Scientist: The target is an alkyl sulfatase dimerisation domain-containing protein from Actinomycetota, possibly just one domain of it.

Target sequence: MGGTAELITKATKAFEEGDYRWVVQVMNHAVFADPNNAEARNLQADAFEQLGYQSESGTWRNAYLTAARELRYGSLRIPASMGRQIAHAIQLINSLT

Starting minibinder, 93 residues: SSPAKDAAFRSLVAGAPDHHRDLFLEMLQEFGRQAEYEEELGHGGEVVSPREVEILVMLATHRFLREHAEKYGEPVSLADAEKIEEMFRLVFQ

Backbone model:
Amino acid sequence: MGGTAELITKATKAFEEGDYRWVVQVMNHAVFADPNNAEARNLQADAFEQLGYQSESGTWRNAYLTAARELRYGSLRIPASMGRQIAHAIQLINSLT
Amino acid sequence: SSPAKDAAFRSLVAGAPDHHRDLFLEMLQEFGRQAEYEEELGHGGEVVSPREVEILVMLATHRFLREHAEKYGEPVSLADAEKIEEMFRLVFQ
């Protein structure tokens, strides 16, 4: 079971090289393998912070920095505009029975 | 939402283990309540960009995996985690 640790090592190197989008992408795999892996979660959050600092738009910056905070602390905010899509999905699931 | 997208979603959900489907539905119901609360706060006009959708899909999937581990004491396989991610993607996209 060395694959997650190896992936985090590679992602740490990529982070040091500034490839933050790749770090975000590959840390999903580490979290999928171990959702309580704080190292993977925090590295992914660090990468989101860098993407936020580099954003030209205040809206994009806020989204990235919010994502980093949510990864570190486990919170999740659902935008109001998602309500219709969520209700539709619930209806589809309920129709399966 | 399109008929093809709905069909893909129904297929993924129908093929999921019962306890994955139950947890996923529970999470969607909570997300729906949160979206309704945000609407009551007057946040209903905000546009969600494709990048924000990608982030939302990722965060929802991560929360599912954590809640699954807490509730059932076992991890979700990588293959099933990817299916859960696609299910959230089909909801939020």

How does this design sit on the target?

Colleague: All structures and binding effects here are computational predictions, not experimental measurements. Binder helix 3 lies across a largely hydrophobic surface that includes target F32, F48, Y64 and L71. Helices 1, 2 and 4 gather around the target's C-terminal helix, covering its I86, I90, L92 and I93.

Scientist: The first trial is H62→Q, in helix 3. What happens?

Colleague: It ranks better. Histidine hydrogen-bonds to target N28 and rests against V31 and F32. Glutamine gives up F32 but bonds to both N28 and Q44, suggesting that its flexible amide suits this polar pair. This design becomes the parent, the best so far, on which new mutations are made and judged.

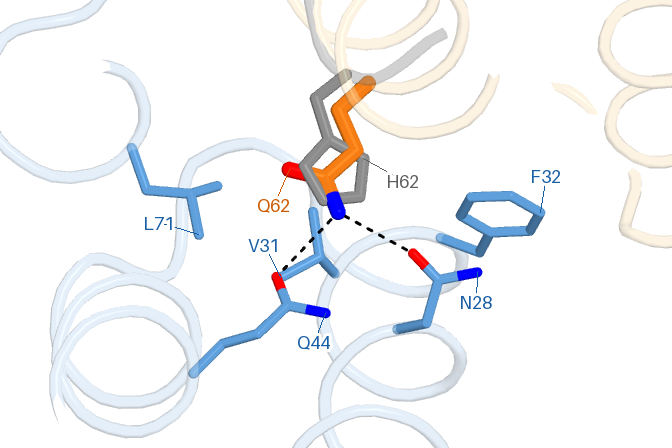
H62→Q with target N28, V31, F32 and Q44, showing the old side chain in gray, the new in orange and target residues in blue. The close-ups each come from a single predicted structure, whose polar contacts are dashed; the text goes by what most predictions agree on, which may be fewer bonds.

Scientist: What about M58→I, a turn earlier?

Colleague: That is predicted to weaken binding. Methionine reaches target N28, Q44 and F48, whereas isoleucine keeps only N28. The shorter, branched side chain probably cannot span that surface.

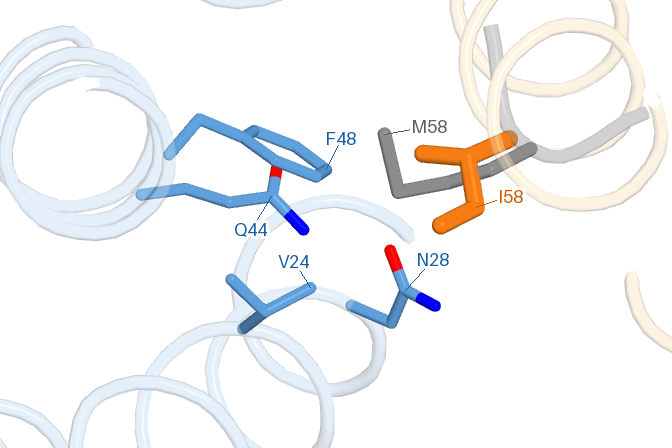
M58→I with target V24, N28, Q44 and F48.

Scientist: And F31→M, in helix 2?

Colleague: It ranks about the same, so the parent stays. Phenylalanine covers target L76 and I78, and methionine only I78. The ring's contact with L76 seems dispensable.

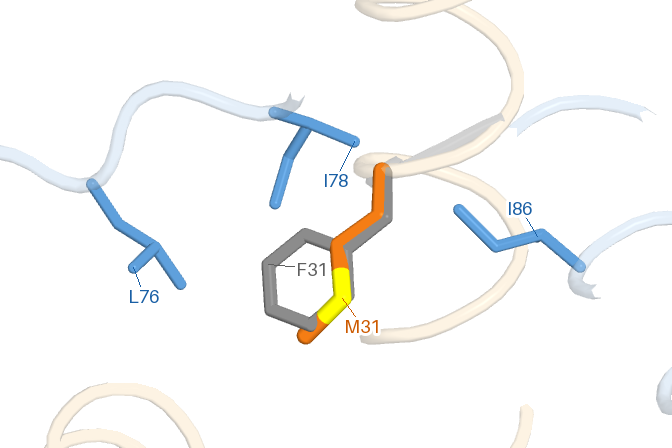
F31→M beside target L76, I78 and I86.

Scientist: How does R63→T fare, in helix 3?

Colleague: It ranks worse. Both side chains only graze target L76. Elsewhere, binder L56 shifts from target L76 to M82 and a backbone hydrogen bond with target Q85 disappears, but the contacts offer no clear explanation.

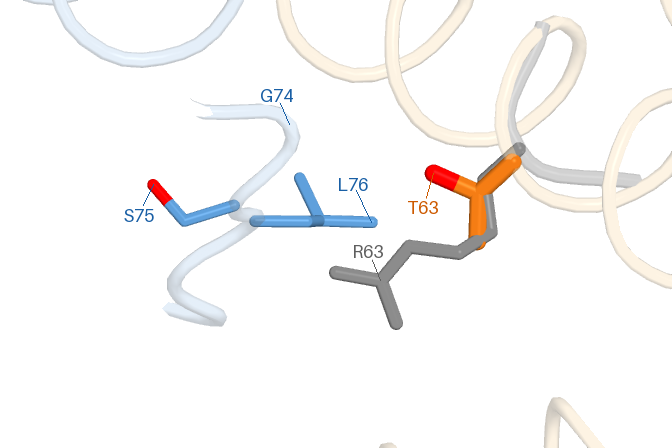
R63→T near target G74, S75 and L76.

Scientist: What does D6→T do in helix 1?

Colleague: Predicted binding is essentially unchanged. Threonine keeps aspartate's contact with target L92 but loses the hydrogen bond to H88, so that bond appears to contribute little.

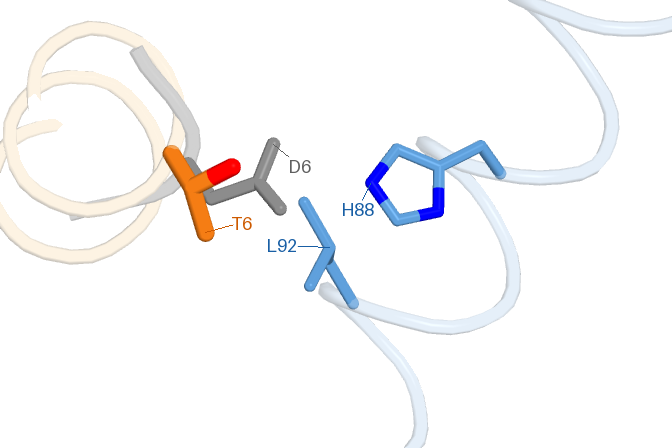
D6→T with target H88 and L92.

Scientist: And L65→Q, back in helix 3?

Colleague: The design ranks worse. Leucine lies against target F32 and P35. Glutamine keeps P35, but trades packing against F32 for a hydrogen bond to its backbone. That bond probably fails to repay the lost hydrophobic contact and the cost of taking an amide out of water.

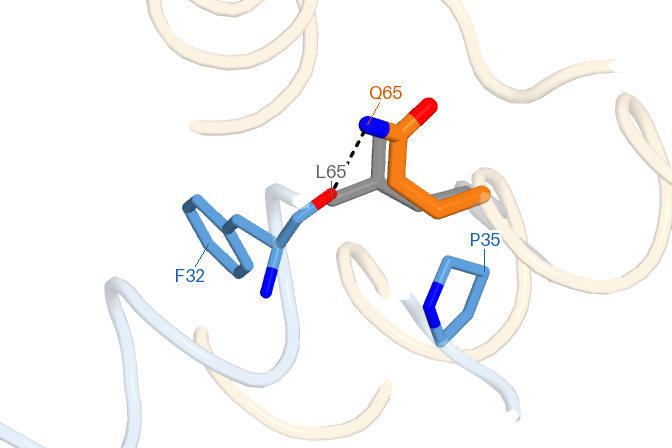
L65→Q beside target F32 and P35.

Scientist: What if F24→M in helix 2 comes with R66→A in helix 3?

Colleague: Together they are predicted to weaken binding. Binder F24 rests on target I93, and binder R66 on target P35; the replacements hardly reach either. Alanine removes a positive charge near target R41, but the lost packing may outweigh that relief. Neither mutation can be blamed individually.

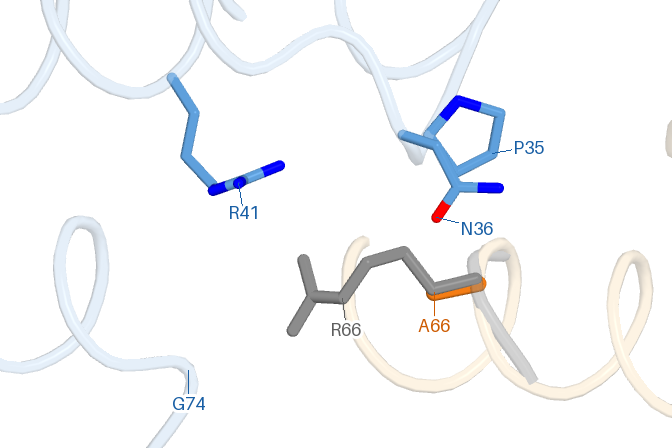
R66→A with target P35, N36 and R41.

Scientist: How about R51→L, early in helix 3?

Colleague: It ranks far better and becomes the parent. Arginine hydrogen-bonds to target Y64, but sits close to the target's own positively charged R21. Leucine gives up that bond and nestles against target W60, A63 and Y64. The gain plausibly comes both from removing repulsion and from matching an aromatic patch with a nonpolar side chain.

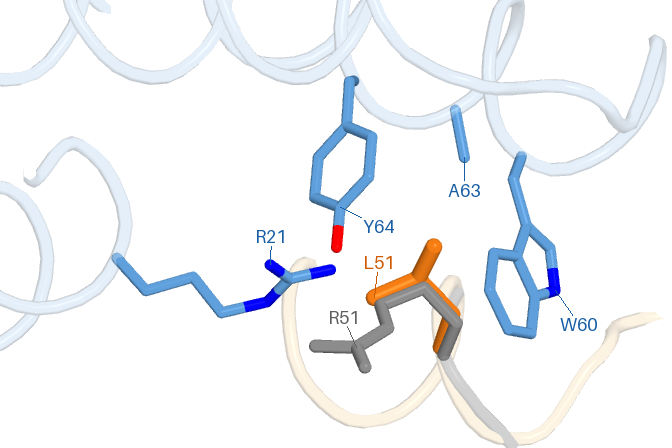
R51→L with target R21, W60, A63 and Y64.

Scientist: What comes of R10→K, in helix 1?

Colleague: The ranking holds level, and arginine stays. Both residues lean on target L92 and L96, presumably through their similar hydrocarbon stems.

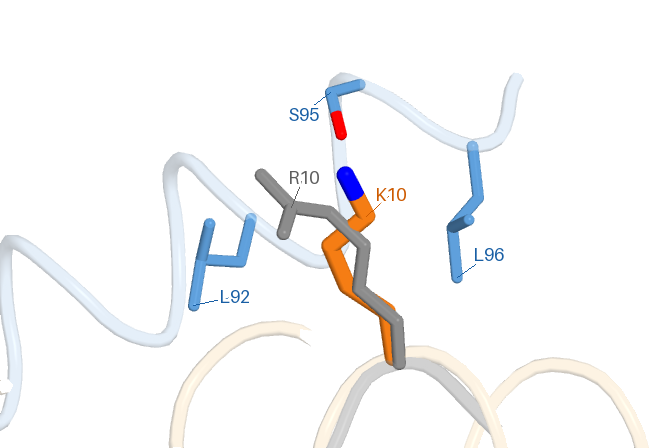
R10→K beside target L92, S95 and L96.

Scientist: And R10→K combined with L56→W, in helix 3?

Colleague: This pair ranks worse. Lysine again keeps arginine's contacts and is neutral alone, which points to tryptophan. Leucine touches target L76 and M82, while tryptophan touches P79 and M82. Meanwhile binder V48 loses target P79, and binder L51 loses target A63. The bulky, rigid ring may be displacing its neighbours.

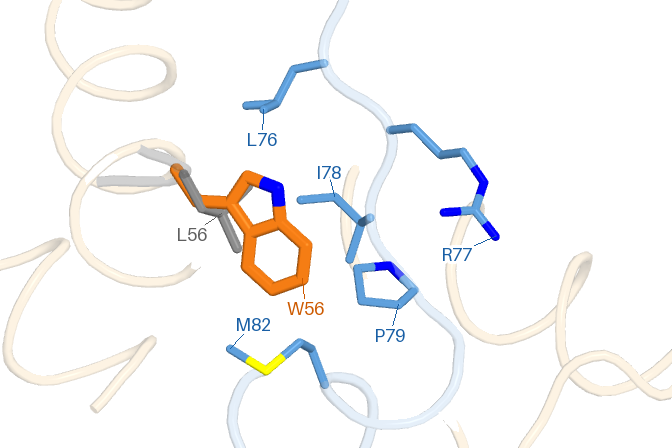
L56→W with target L76, P79 and M82.

Scientist: What about E46→H, in the loop before helix 3, together with Q62→K?

Colleague: They are predicted to weaken binding greatly. Binder E46 makes a salt bridge with target R77 and a backbone hydrogen bond to S81, and histidine loses both. Lysine at 62 still bonds to target Q44 and contacts V31, F32 and L71, but loses the bond to N28. Placing a charge among those nonpolar residues could be costly, though the trial cannot separate that from the loop's losses.

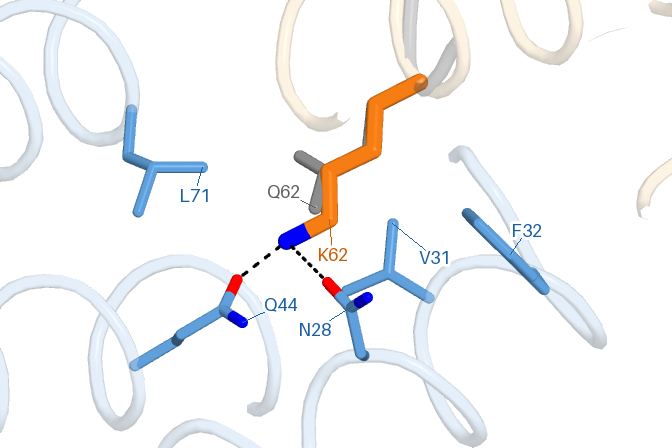
Q62→K with target N28, V31, F32, Q44 and L71.

Scientist: How does D6→E compare with the parent?

Colleague: It ranks about equally and is not kept. The longer acid still hydrogen-bonds to target H88 and touches L92. Taken with threonine's result, this suggests a tolerant position in helix 1.

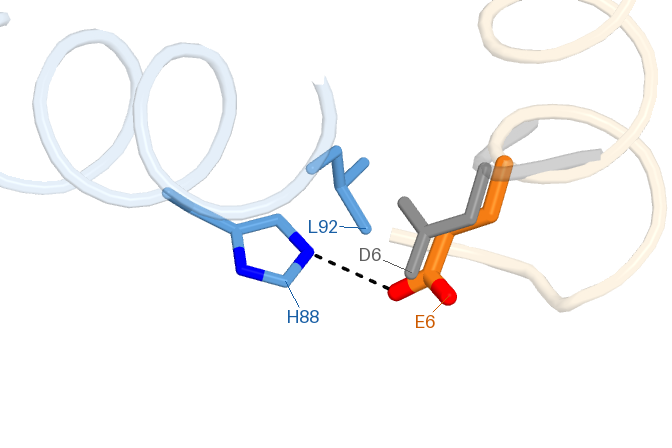
D6→E beside target H88 and L92.

Scientist: And F9→Y, a turn along that helix?

Colleague: There is no appreciable change in predicted binding, so phenylalanine stays. Either ring covers target A89, L92 and I93. Tyrosine adds a hydrogen bond to the A89 backbone, which may merely replace one with water.

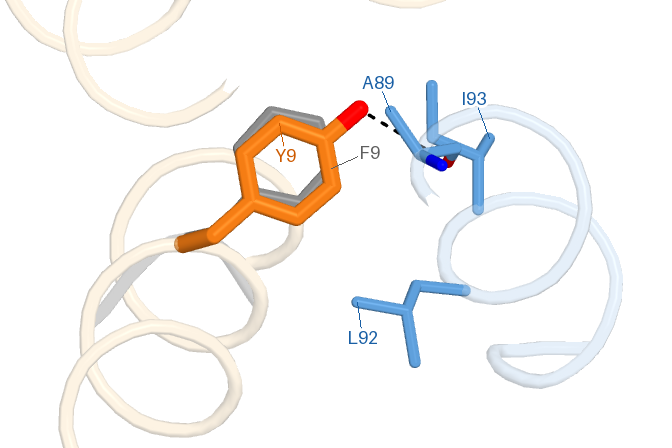
F9→Y with target A89, L92 and I93.

Scientist: What happens with F9→I plus V48→I, in the loop before helix 3?

Colleague: They rank level with the parent, which stands. Isoleucine at 9 keeps target L92 but loses A89 and I93, while isoleucine at 48 touches target P79 and M82 just as valine does. The ring at 9 may be unnecessary, although the two mutations could offset each other.

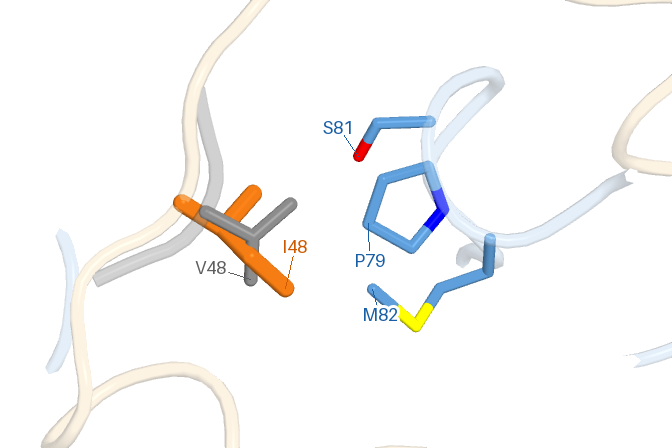
V48→I near target P79, S81 and M82.

Scientist: And R66→M in helix 3 with L78→V in helix 4?

Colleague: That combination ranks worse. Methionine keeps the contact with target P35 and removes the like charge near R41, but the shorter valine loses leucine's hold on target F32. The salt bridge from binder E46 to target R77 also goes. These losses may explain the result, without singling out either mutation.

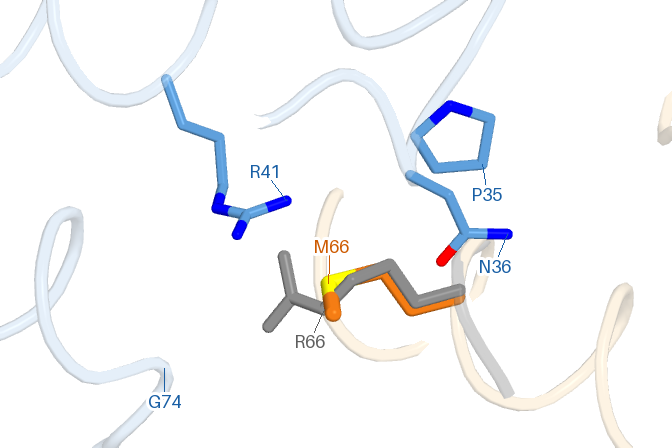
R66→M with target P35, N36 and R41.

Scientist: What do L56→R and A60→S do, both in helix 3?

Colleague: They are predicted to strengthen binding, and both enter the parent. Where leucine touches target L76 and M82, arginine lies along P79 and M82, forms a salt bridge with E70 and hydrogen-bonds to the R77 backbone. Its flexible stem can pack while its charged tip finds polar partners. Alanine and serine at 60 both only brush target L76, so the contacts suggest a role for arginine, but neither mutation is tested alone.

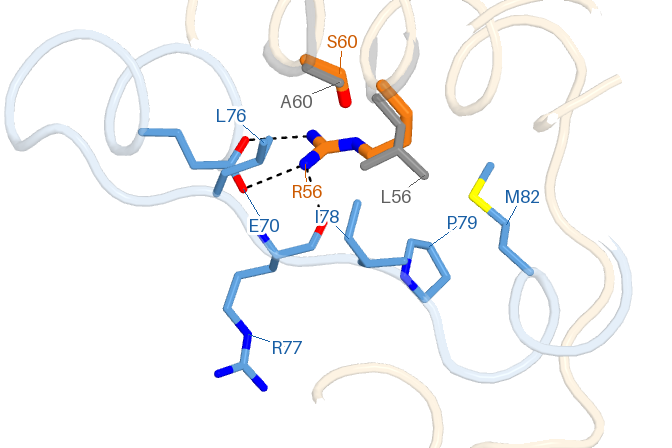
L56→R and A60→S with target E70, L76, R77, P79 and M82.

Scientist: How about Q62→H with its neighbour R63→A?

Colleague: The design ranks far worse. Histidine bonds to target N28 and touches F32, but loses glutamine's bond to Q44 and its contact with V31. Alanine at 63, like arginine, scarcely meets target L76. Earlier trials favor glutamine over histidine at 62 and arginine over threonine at 63, so both mutations may contribute.

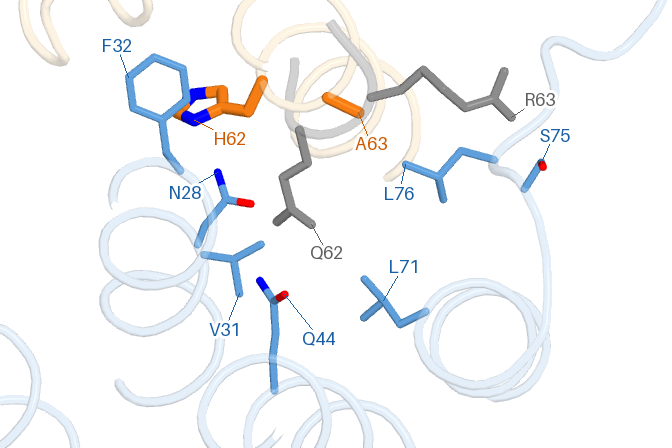
Q62→H and R63→A with target N28, V31, F32, Q44 and L76.

Scientist: Which design is best overall?

Colleague: The one carrying R51→L, L56→R, A60→S and H62→Q. It ranks far better than the start, and its interface is predicted with confidence.

Its sequence: SSPAKDAAFRSLVAGAPDHHRDLFLEMLQEFGRQAEYEEELGHGGEVVSPLEVEIRVMLSTQRFLREHAEKYGEPVSLADAEKIEEMFRLVFQ

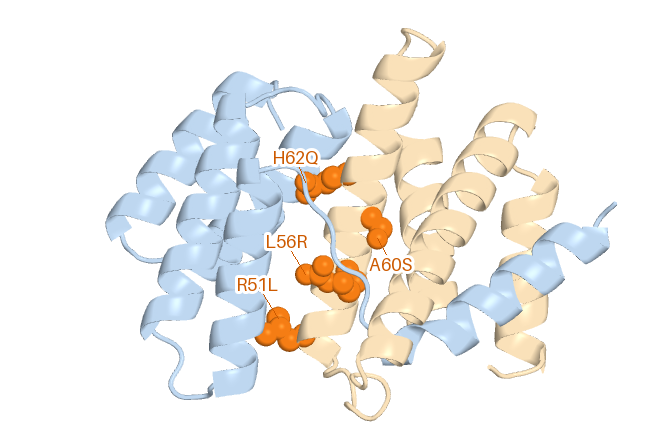
The whole final complex, with the target in pale blue, the binder in pale orange and side chains that differ from the start as orange spheres.

Scientist: So what does this target want from a binder?

Colleague: The predictions favor a helix 3 that combines hydrophobic packing with well-placed polar groups. That means leucine at 51 against target W60 and Y64, a long nonpolar side chain at 58 reaching target F48, and leucine at 65 over target F32 and P35. Binder I55 and L59 fill out this face, though neither is varied. Glutamine at 62 bridges target N28 and Q44, and arginine at 56, tested with serine at 60, pairs with target E70. Binder positions 6, 9, 10 and 31 tolerate the substitutions tried.

The predictions argue against a positive charge near target R21, a short branched residue at binder position 58, tryptophan at 56 and a polar replacement at 65. They also favor keeping binder Q62 and, for unclear reasons, R63. On the less certain evidence of paired mutations, binder F24, E46, R66 and L78 are worth preserving too.